# Designing a minibinder against formamidopyrimidine-DNA glycosylase from Stutzerimonas stutzeri

Target sequence: PELPEVETTRRGIEPHLVGQRVSRVLVRDRRLRWPIPEDLDVRLSGQRIEAVERRAKYLLIRAESGTLIVHLGMSGSLRLVDAASPAAKHEHVDILLESGQALRYTDPRRFGAMLWSDEPLAHVLLASLGPEPLGEDFDGDRLYRLSRGRSMAVKPFIMDNAVVVGVGNIYASEALFAAGIDPRRPAGSISRARYLKLGEEIRRILAMAIERGGTTLRDFVGGDGKPGYFQQELFVYGRGGEFCKSCGSTLREIRLGQRASVYCSRCQR

Starting binder sequence: MEEIEELTEREEDYLQDEFEFFLELAKVLKKEDDRFPEVFDYLKDYIKEYGDGGSDDPVQRNFFKFLERFLKNTKKERKER

The predicted pose of the binder on its target:
């Protein structure tokens, strides 16, 4: 899941968790790519869940004595089920609630992680993260200030989680198209006015992705717990060799770092 | 071209995200160096159990090749200290 899908998950499960006490945790298989802590049941049992928050792609399930940090990886999902519902393959963890529901974690690829922390924002995975793109601490002026003196291309610059979290390859490509910025431009060569527009487009595109995911919130109880796959109109991402929807030019595809990068050479300068 | 041609662009992005996330998790491993032998052995067993690519999931196969390289390079670096 990308950041918008993780936020949709947060919103889908939150109403069913906050205020509930955990009766126990059943870990059927702790053998993820990173092992689930052996003491998770001891840490959570008897605790009331106080909040379900998100930082970047991390879900933060806050209990009285600490926080369960969950990263879903590529294939992980969370949903509410009846606690008596039998587990299928890949349904590795149940957090049983006194309501009679369970929060069930499913992960066929096992790329997810569950970690416990008393100080989650100081955790090594979270401490150096930049601001949330939809939060008060991010705008195009921040991009401008951090870009000064940087010779690296603007696309990998905005994909850096220390600069802003959650701008993955899809959203970086689409935001740069919408802002009319060539992804290869040195980050430090772009004017403040252009960064202000880029910041606005980043926020707009991510907010739209979250809003469209909201149509699937009830799938987190009794459903499959997967955020609705929204179909956002894509202008460049995945469209190398196709025609630009704005000007008709053939979209270019190059590699910047380890990522395919599609852009319109006429619309993006 | 590597085995990436069997992946959609979205799958390549996920795979790259998983590489980067694993390297962030590995900072925890390095910071707690006294637990490294246990985690190293765990990852070796994890790769043996799930890493043969018995499925037609090229994302999974590419990730396990990355893990094998990570473990090989990490073991070499610790021996050279």
């Amino acid at each position: 899941p990308e950041l918008p899908e993780v936020e949709t998950t947060r919103r889908g499960i939150e109403p069913h968790l906050v205020g509930q006490r955990v009766s126990r945790v059943l870990v059927r298989d702790r053998r993820l790519r990173w092992p689930i802590p052996e003491d998770l049941d001891v840490r959570l049992s008897g605790q009331r869940i106080e909040a379900v928050e998100r930082r970047a792609k991390y879900l933060l399930i806050r209990a009285e004595s600490g926080t369960l940090i969950v990263h879903l990886g590529m294939s992980g999902s969370l949903r509410l089920v009846d606690a008596a519902s039998p587990a299928a393959k890949h349904e590795h963890v149940d957090i049983l609630l006194e309501s009679g529901q369970a929060l069930r974690y499913t992960d066929p690829r096992r790329f997810g992680a569950m970690l416990w922390s008393d100080e989650p924002l100081a955790h090594v995975l979270l401490a150096s993260l930049g601001p949330e793109p939809l939060g008060e601490d991010f705008d195009g002026d921040r991009l401008y200030r951090l870009s000064r003196g940087r010779s690296m291309a603007v696309k990998p610059f905005i994909m850096d989680n220390a600069v802003v979290v959650g701008v993955g390859n899809i959203y970086a490509s689409e935001a740069l198209f919408a802002a009319g910025i060539d992804p290869r431009r040195p980050a430090g060569s772009i004017s403040r006015a252009r960064y202000l527009k880029l910041g606005e487009e980043i926020r707009r595109i991510l907010a739209m992705a979250i809003e469209r995911g909201g149509t699937t919130l009830r799938d987190f109880v009794g459903g499959d717990g997967k955020p609705g796959y929204f179909q956002q109109e894509l202008f460049v991402y995945g469209r190398g060799g196709e025609f630009c929807k704005s000007c008709g030019s053939t979209l270019r595809e190059i590699r910047l770092g380890q990522r395919a990068s599609v852009y319109c050479s006429r619309c993006q300068r | 071209m590597e085995e990436i041609e069997e992946l959609t662009e979205r799958e390549e992005d996920y795979l790259q995200d998983e590489f980067e996330f694993f390297l962030e998790l590995a900072k925890v491993l390095k910071k707690e160096d006294d637990r490294f032998p246990e985690v190293f052995d765990y990852l070796k067993d994890y790769i043996k159990e799930y890493g043969d690519g018995g499925s037609d999931d090229p994302v999974q196969r590419n990730f396990f090749k990355f893990l094998e390289r990570f473990l090989k390079n990490t073991k070499k670096e610790r021996k050279e200290r």

All structures here are computed rather than measured, as is every verdict on whether a change strengthens, weakens or preserves binding.

## Around the target's Met74, Arg109, Arg110 and Arg259

Q: What do Tyr14Lys and Arg81Gln do to the starting binder?

A: Predicted binding is about the same, so the starting design remains the incumbent, the best so far. In helix 1, Lys14 packs against the target's Met74 as the tyrosine did and adds a salt bridge to its Glu2. Binder Glu9, however, loses its contacts with the target's Tyr237 and Gly238. Position 81, at the binder's tail, makes no lasting contact either way.

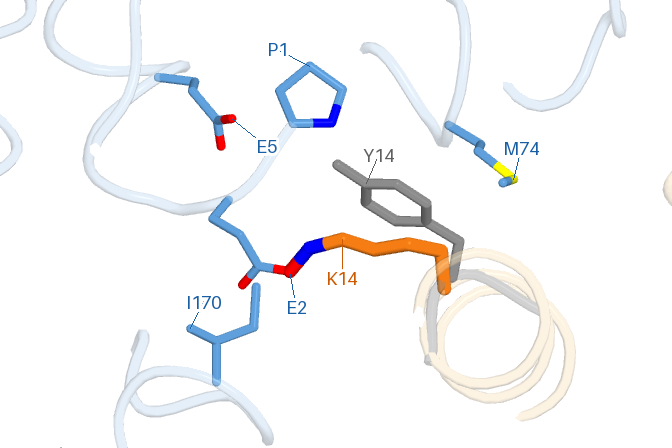
Tyr14Lys near the target's Glu2 and Met74, with the old side chain gray, the new one orange and target residues blue. Here and below, any dashes link polar atoms that lie close in one sampled model; the text counts only contacts that most of the models share.

Q: How do Asp45Lys and Tyr50Val, both in helix 2, fare?

A: The calculation favors this variant, which becomes the incumbent. Val50 still rests against the target's Arg110 but lacks the tyrosine's hydrogen bond to it. Asp45 only grazed the target's Arg31, and Lys45 has no steady partner. Binder Tyr42 gains a hydrogen bond to the backbone of target Arg30, and Val59 reaches target Phe111. The changed residues' own contacts do not explain the gain.

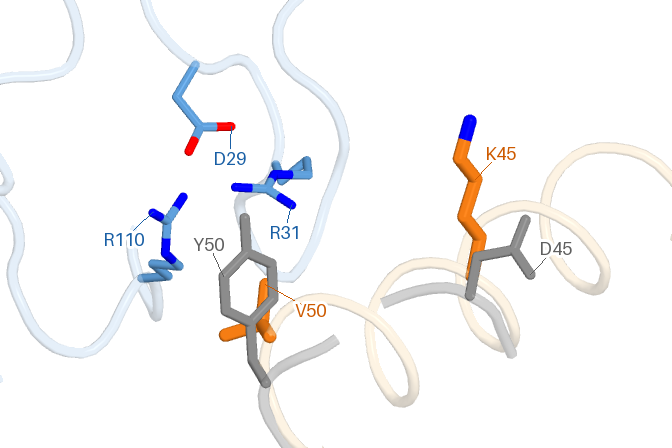
Tyr50Val and Asp45Lys beside the target's Arg31 and Arg110.

Q: What follows from Asp13Glu with Val39Pro?

A: Predicted binding is far weaker, and the binder cannot be placed reliably. In the incumbent, Asp13 hydrogen-bonds to the target's Asn169 and Tyr237 and forms a salt bridge with its Arg259, while Val39 lies against its Trp34. A longer acid may not fit that polar network, and proline may disrupt helix 2. Either could be responsible.

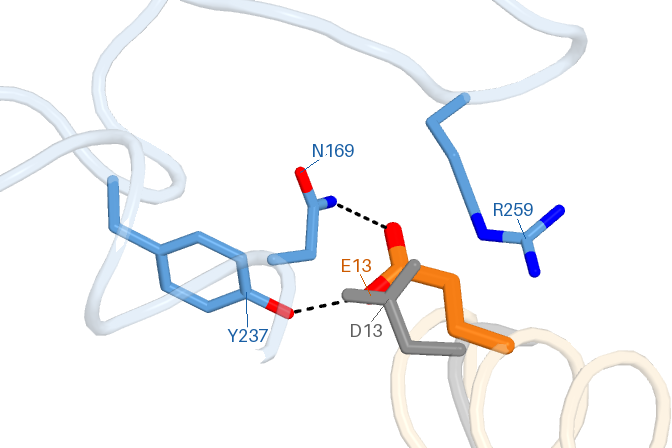
Asp13Glu with the target's Asn169, Tyr237 and Arg259.

Q: What happens when Tyr14Lys is paired with Gln60Met?

A: Predicted binding is stronger, and both changes join the incumbent. Lys14 maintains the contact with target Met74. In helix 3, Met60 gives up glutamine's hydrogen bond to the backbone of target Arg109 but still packs against that residue, whose long carbon stem may suit a flexible nonpolar partner. The earlier neutral result with Lys14 points toward Met60, although no variant isolates it.

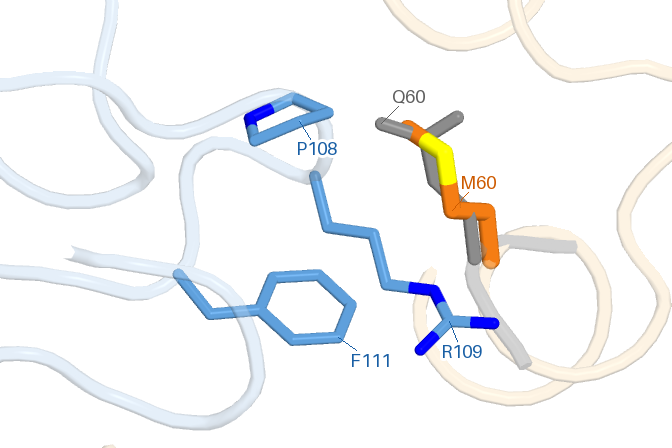
Gln60Met beside the target's Pro108, Arg109 and Phe111.

## Around the target's Arg33 and Trp34

Q: How does the binder respond to Glu18Ala and Leu29Tyr in helix 1?

A: The calculation strongly disfavors the pair. Glu18 forms a salt bridge with the target's Arg33 and a hydrogen bond to the backbone of its Met74. Alanine can do neither, though it still touches target Met74 and Phe111. Tyr29 meets target Trp34 just as leucine did, so the missing glutamate is the likelier cause.

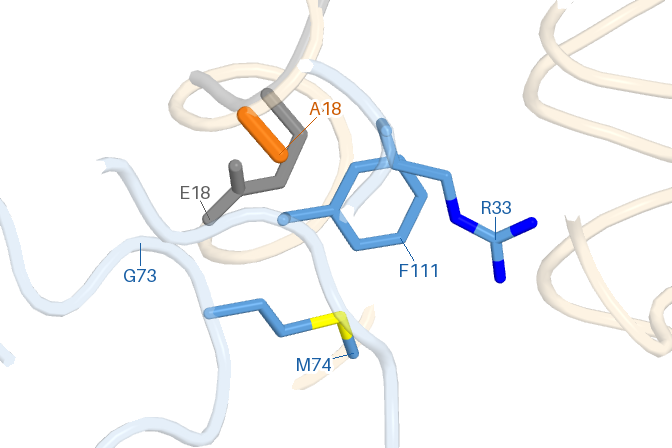
Glu18Ala among the target's Arg33, Gly73, Met74 and Phe111.

Q: Where do Phe22Leu and Val39Tyr leave the design?

A: With stronger predicted binding, this variant takes over as incumbent. Phe22 lay against the target's Trp34, whereas Leu22 only brushes its Arg33. From helix 2, Tyr39 keeps valine's contact with Trp34, extends to target Pro35 and hydrogen-bonds to the Arg33 backbone. A ring tipped with a hydroxyl plausibly suits this loop, which offers both nonpolar surface and backbone partners, but Leu22 may contribute too.

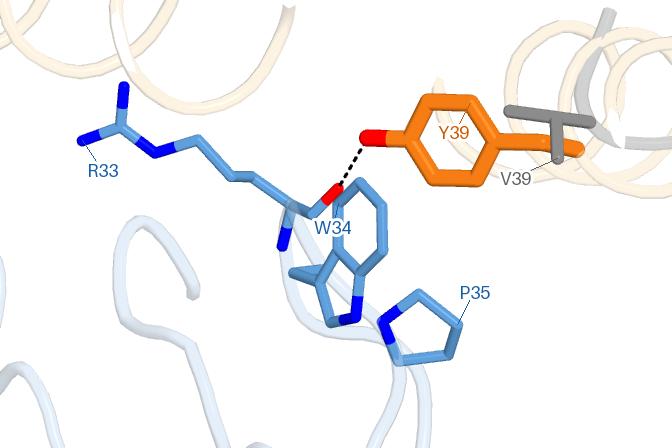
Val39Tyr alongside the target's Arg33, Trp34 and Pro35.

Q: What comes of Glu9Pro and Phe21Tyr in helix 1?

A: Predicted binding is weaker. Pro9 removes a negative charge near the target's Glu253 and makes a backbone hydrogen bond to its Tyr237. Phe21 sits among target Arg33, Tyr58, His71 and Ala113, but Tyr21 keeps only Arg33 and picks up Leu125. Binder Glu18 also loses its hydrogen bond to target Met74. The pocket may have no room for a hydroxyl, though the proline could share the blame.

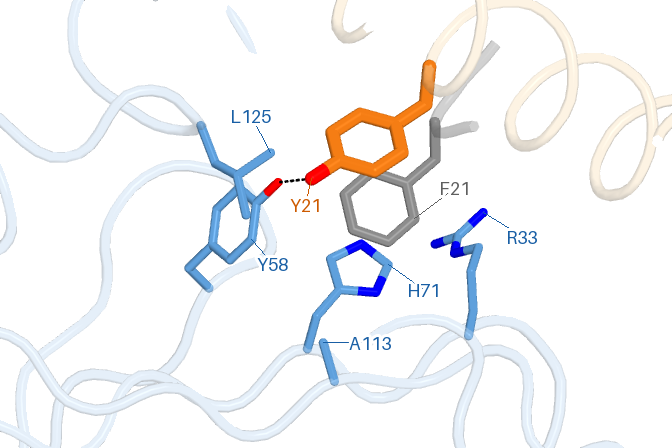
Phe21Tyr with the target's Arg33, Tyr58, His71, Ala113 and Leu125.

Q: What is the effect of Gly51Glu with Phe63Asn?

A: This variant is heavily disfavored by the calculation. Position 51, in helix 2, has no stable target contact before or after. Phe63, in helix 3, packs against the target's Arg33 and Phe111, while Asn63 leaves both and merely skims its Gln258. Binder Glu18 loses contacts with Arg33 as well, suggesting that the ring helps organize this patch.

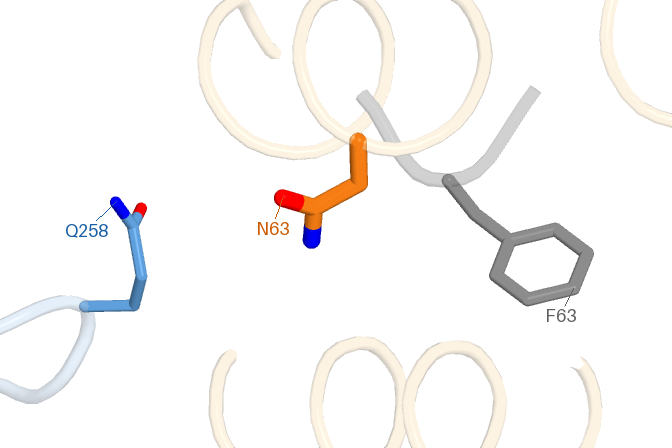
Phe63Asn near the target's Gln258, with the old binder laid onto the new pose.

## Helix 1 and the target's Val124–Leu125 loop

Q: How do Asp17Gln and Val28Ile compare with the incumbent?

A: They give weaker predicted binding. Asp17 lies close to the target's like-charged Glu2 but forms salt bridges with its Lys57 and Arg259. Gln17 trades these for hydrogen bonds to Glu2 and Lys57. Ile28 retains target Val124 and Leu125 but loses Trp34. The salt bridges may be worth the nearby repulsion, although the two changes cannot be separated.

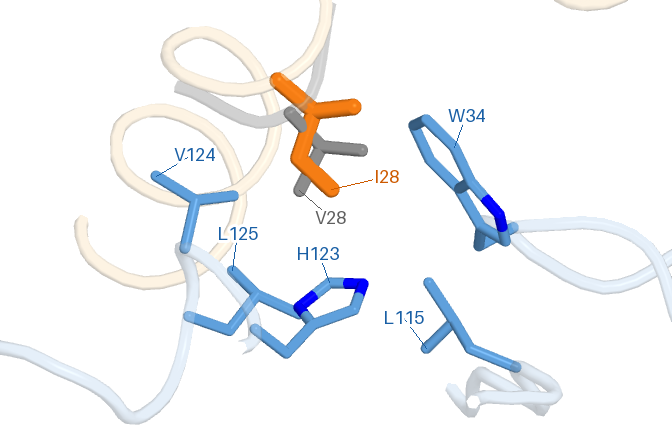
Val28Ile near the target's Trp34, Val124 and Leu125.

Q: What about Glu11Gly together with Leu25Ile?

A: Predicted binding falls sharply, and no dependable model of the complex emerges. Glu11 hardly meets the target's Met74, whereas Leu25 nestles against its Arg33, Trp34 and Leu125. Glycine may loosen helix 1, or isoleucine's branch near the backbone may fit poorly. Without a reliable structure, both remain guesses.

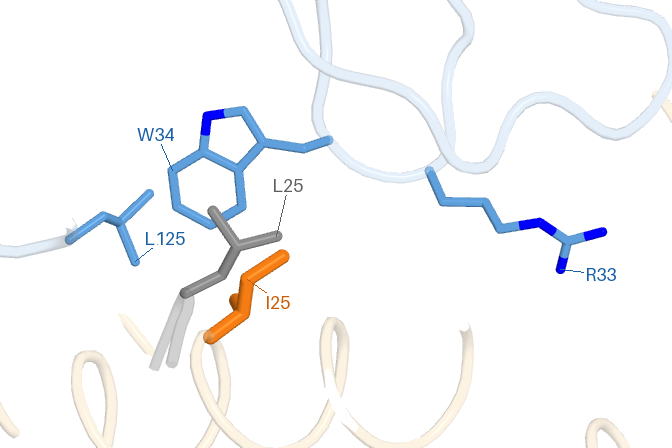
Leu25Ile beside the target's Arg33, Trp34 and Leu125.

## Across the target's Arg33, Trp34 and Phe111

Q: What results from Tyr39Phe and Phe63Glu?

A: The calculation disfavors them. Phe39 stays on the target's Trp34 but loses Pro35 and the hydrogen bond to the Arg33 backbone. Glu63 forms salt bridges with target Arg33 and Arg109 and still touches Phe111. Yet the binder shifts, its Asp17 parts from target Lys57, and its Glu18 loses contacts with Arg33. New salt bridges need not make up for disturbed neighbors.

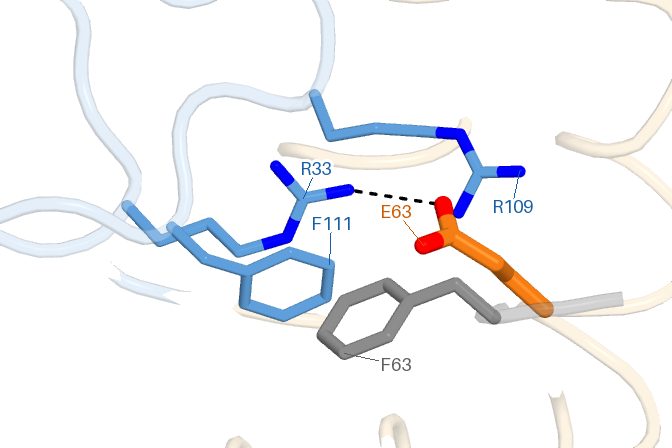
Phe63Glu with the target's Arg33, Arg109 and Phe111, the old binder laid onto the new pose.

Q: How does exchanging side-chain character through Glu24Leu and Val28Glu turn out?

A: Predicted binding is weaker. Glu24 only grazed the target's Leu125, and Leu24 finds no steady partner. Glu28 keeps target Val124 but loses Trp34 and Leu125, probably because a charge suits this nonpolar patch poorly. Like isoleucine, it fails to reproduce valine's fit against Trp34.

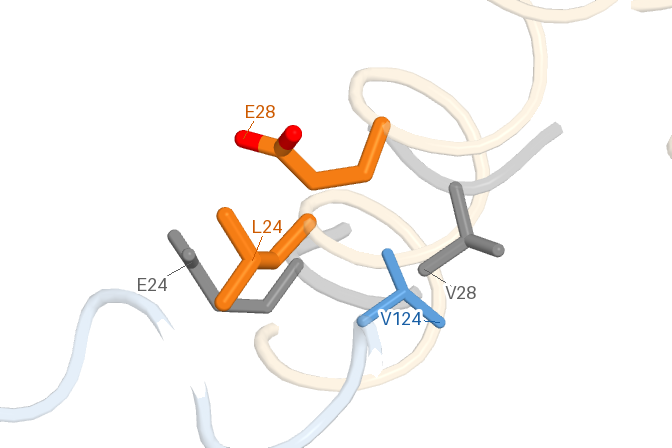
Val28Glu and Glu24Leu near the target's Val124, with the old binder laid onto the new pose.

Q: What do Glu18Phe and Phe63Tyr bring?

A: The calculation again favors the incumbent. Phe18 packs against the target's Arg33, His71, Gly73 and Phe111 but, like alanine, cannot supply glutamate's salt bridge or side-chain hydrogen bond. Binder Phe21 loses target Arg33, Tyr58 and His71, perhaps crowded out by the new ring. Tyr63 holds on to Phe111 but not Arg33.

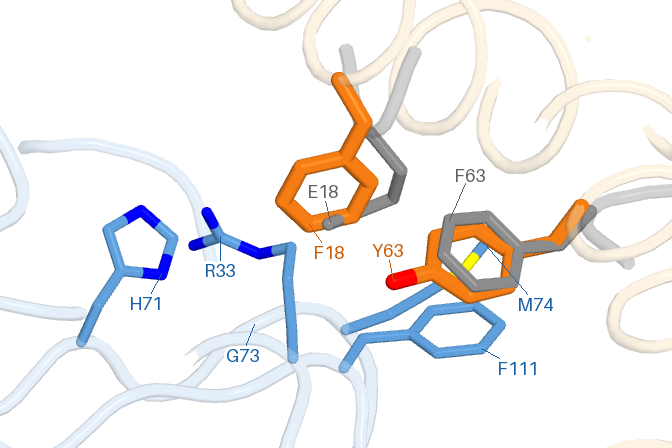
Glu18Phe and Phe63Tyr around the target's Arg33, His71, Gly73, Met74 and Phe111.

## Helix 2 between the target's Arg31 and Arg110

Q: How do Gln16Ser and Tyr46Phe perform?

A: Predicted binding weakens. Ser16, in helix 1, touches the target's Arg259 as glutamine did. Phe46 preserves the packing against target Arg31, Leu32 and Arg33, and it rests against Arg110 but cannot hydrogen-bond to that residue's backbone. The lost hydroxyl is a plausible cause, though Ser16 is not excluded.

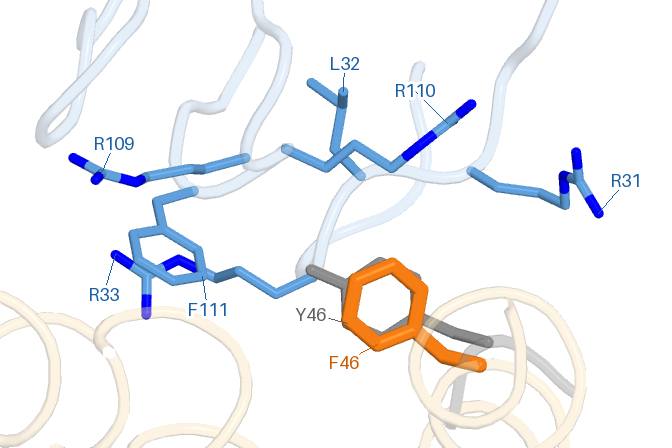
Tyr46Phe among the target's Arg31, Leu32, Arg33 and Arg110.

Q: And with Gln16Asn and Tyr46Glu at those positions?

A: The calculation disfavors this variant by a wide margin. Asn16 still meets target Arg259, but Glu46 retains only Arg31, forming no salt bridge despite the surrounding target arginines. Binder Glu18 and Leu25 also lose their packing against target Arg33. Together with the phenylalanine result, this suggests that both the ring and the hydroxyl of Tyr46 matter.

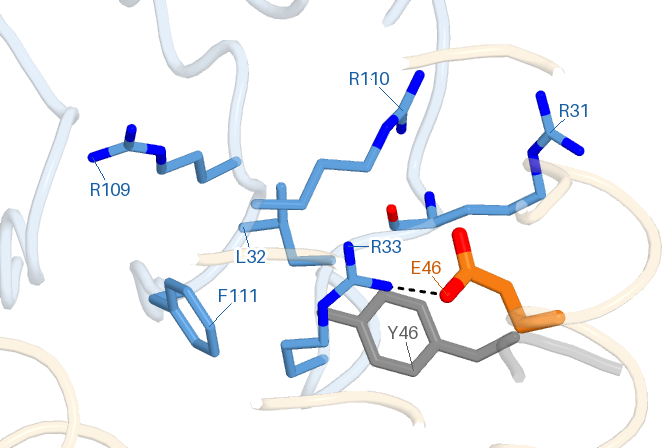
Tyr46Glu with the target's Arg31, Leu32, Arg33 and Arg110.

## The whole interface

The best design overall carries Tyr14Lys, Phe22Leu, Val39Tyr, Asp45Lys, Tyr50Val and Gln60Met. Its predicted binding is far stronger than that of the start, and its interface is modelled with confidence.

Final binder sequence: MEEIEELTEREEDKLQDEFEFLLELAKVLKKEDDRFPEYFDYLKKYIKEVGDGGSDDPVMRNFFKFLERFLKNTKKERKER

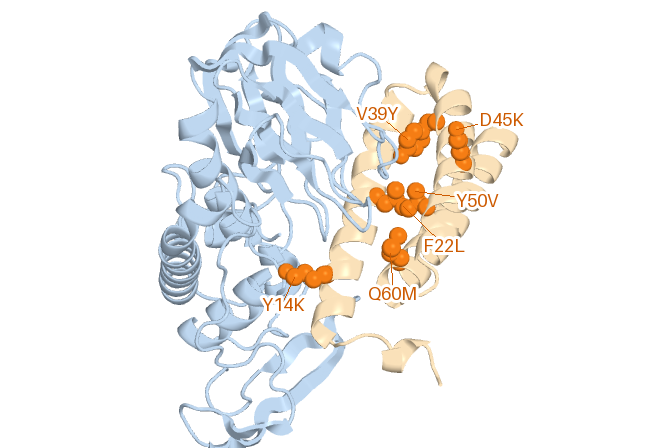
The final complex, with the target pale blue, the binder pale orange and side chains that differ from the start as orange spheres.

Because the changes came in pairs, the preferences at single positions are inferences. Along helix 1, the predictions favor acids at specific sites: Asp13 by the target's Asn169, Tyr237 and Arg259, Asp17 between its Lys57 and Arg259, and Glu18 linking its Arg33 to the Met74 backbone. Farther along, they favor closely fitting nonpolar side chains, with Phe21 against target Tyr58 and His71, and Leu25 and Val28 against target Trp34 and Leu125.

In helix 2, they favor tyrosines at 39 and 46, whose rings cover the target's Arg31–Pro35 loop and which hydrogen-bond to its backbone. In helix 3, they favor nonpolar Met60 against target Arg109 and Phe111, and Phe63 against target Arg33 and Phe111.

The predictions argue against removing those acids or tyrosine hydroxyls, adding a hydroxyl at 21 or 63, and introducing proline or glycine into the helices. They also discourage replacing packed side chains with glutamate at 28, 46 or 63, even where target arginines lie close by.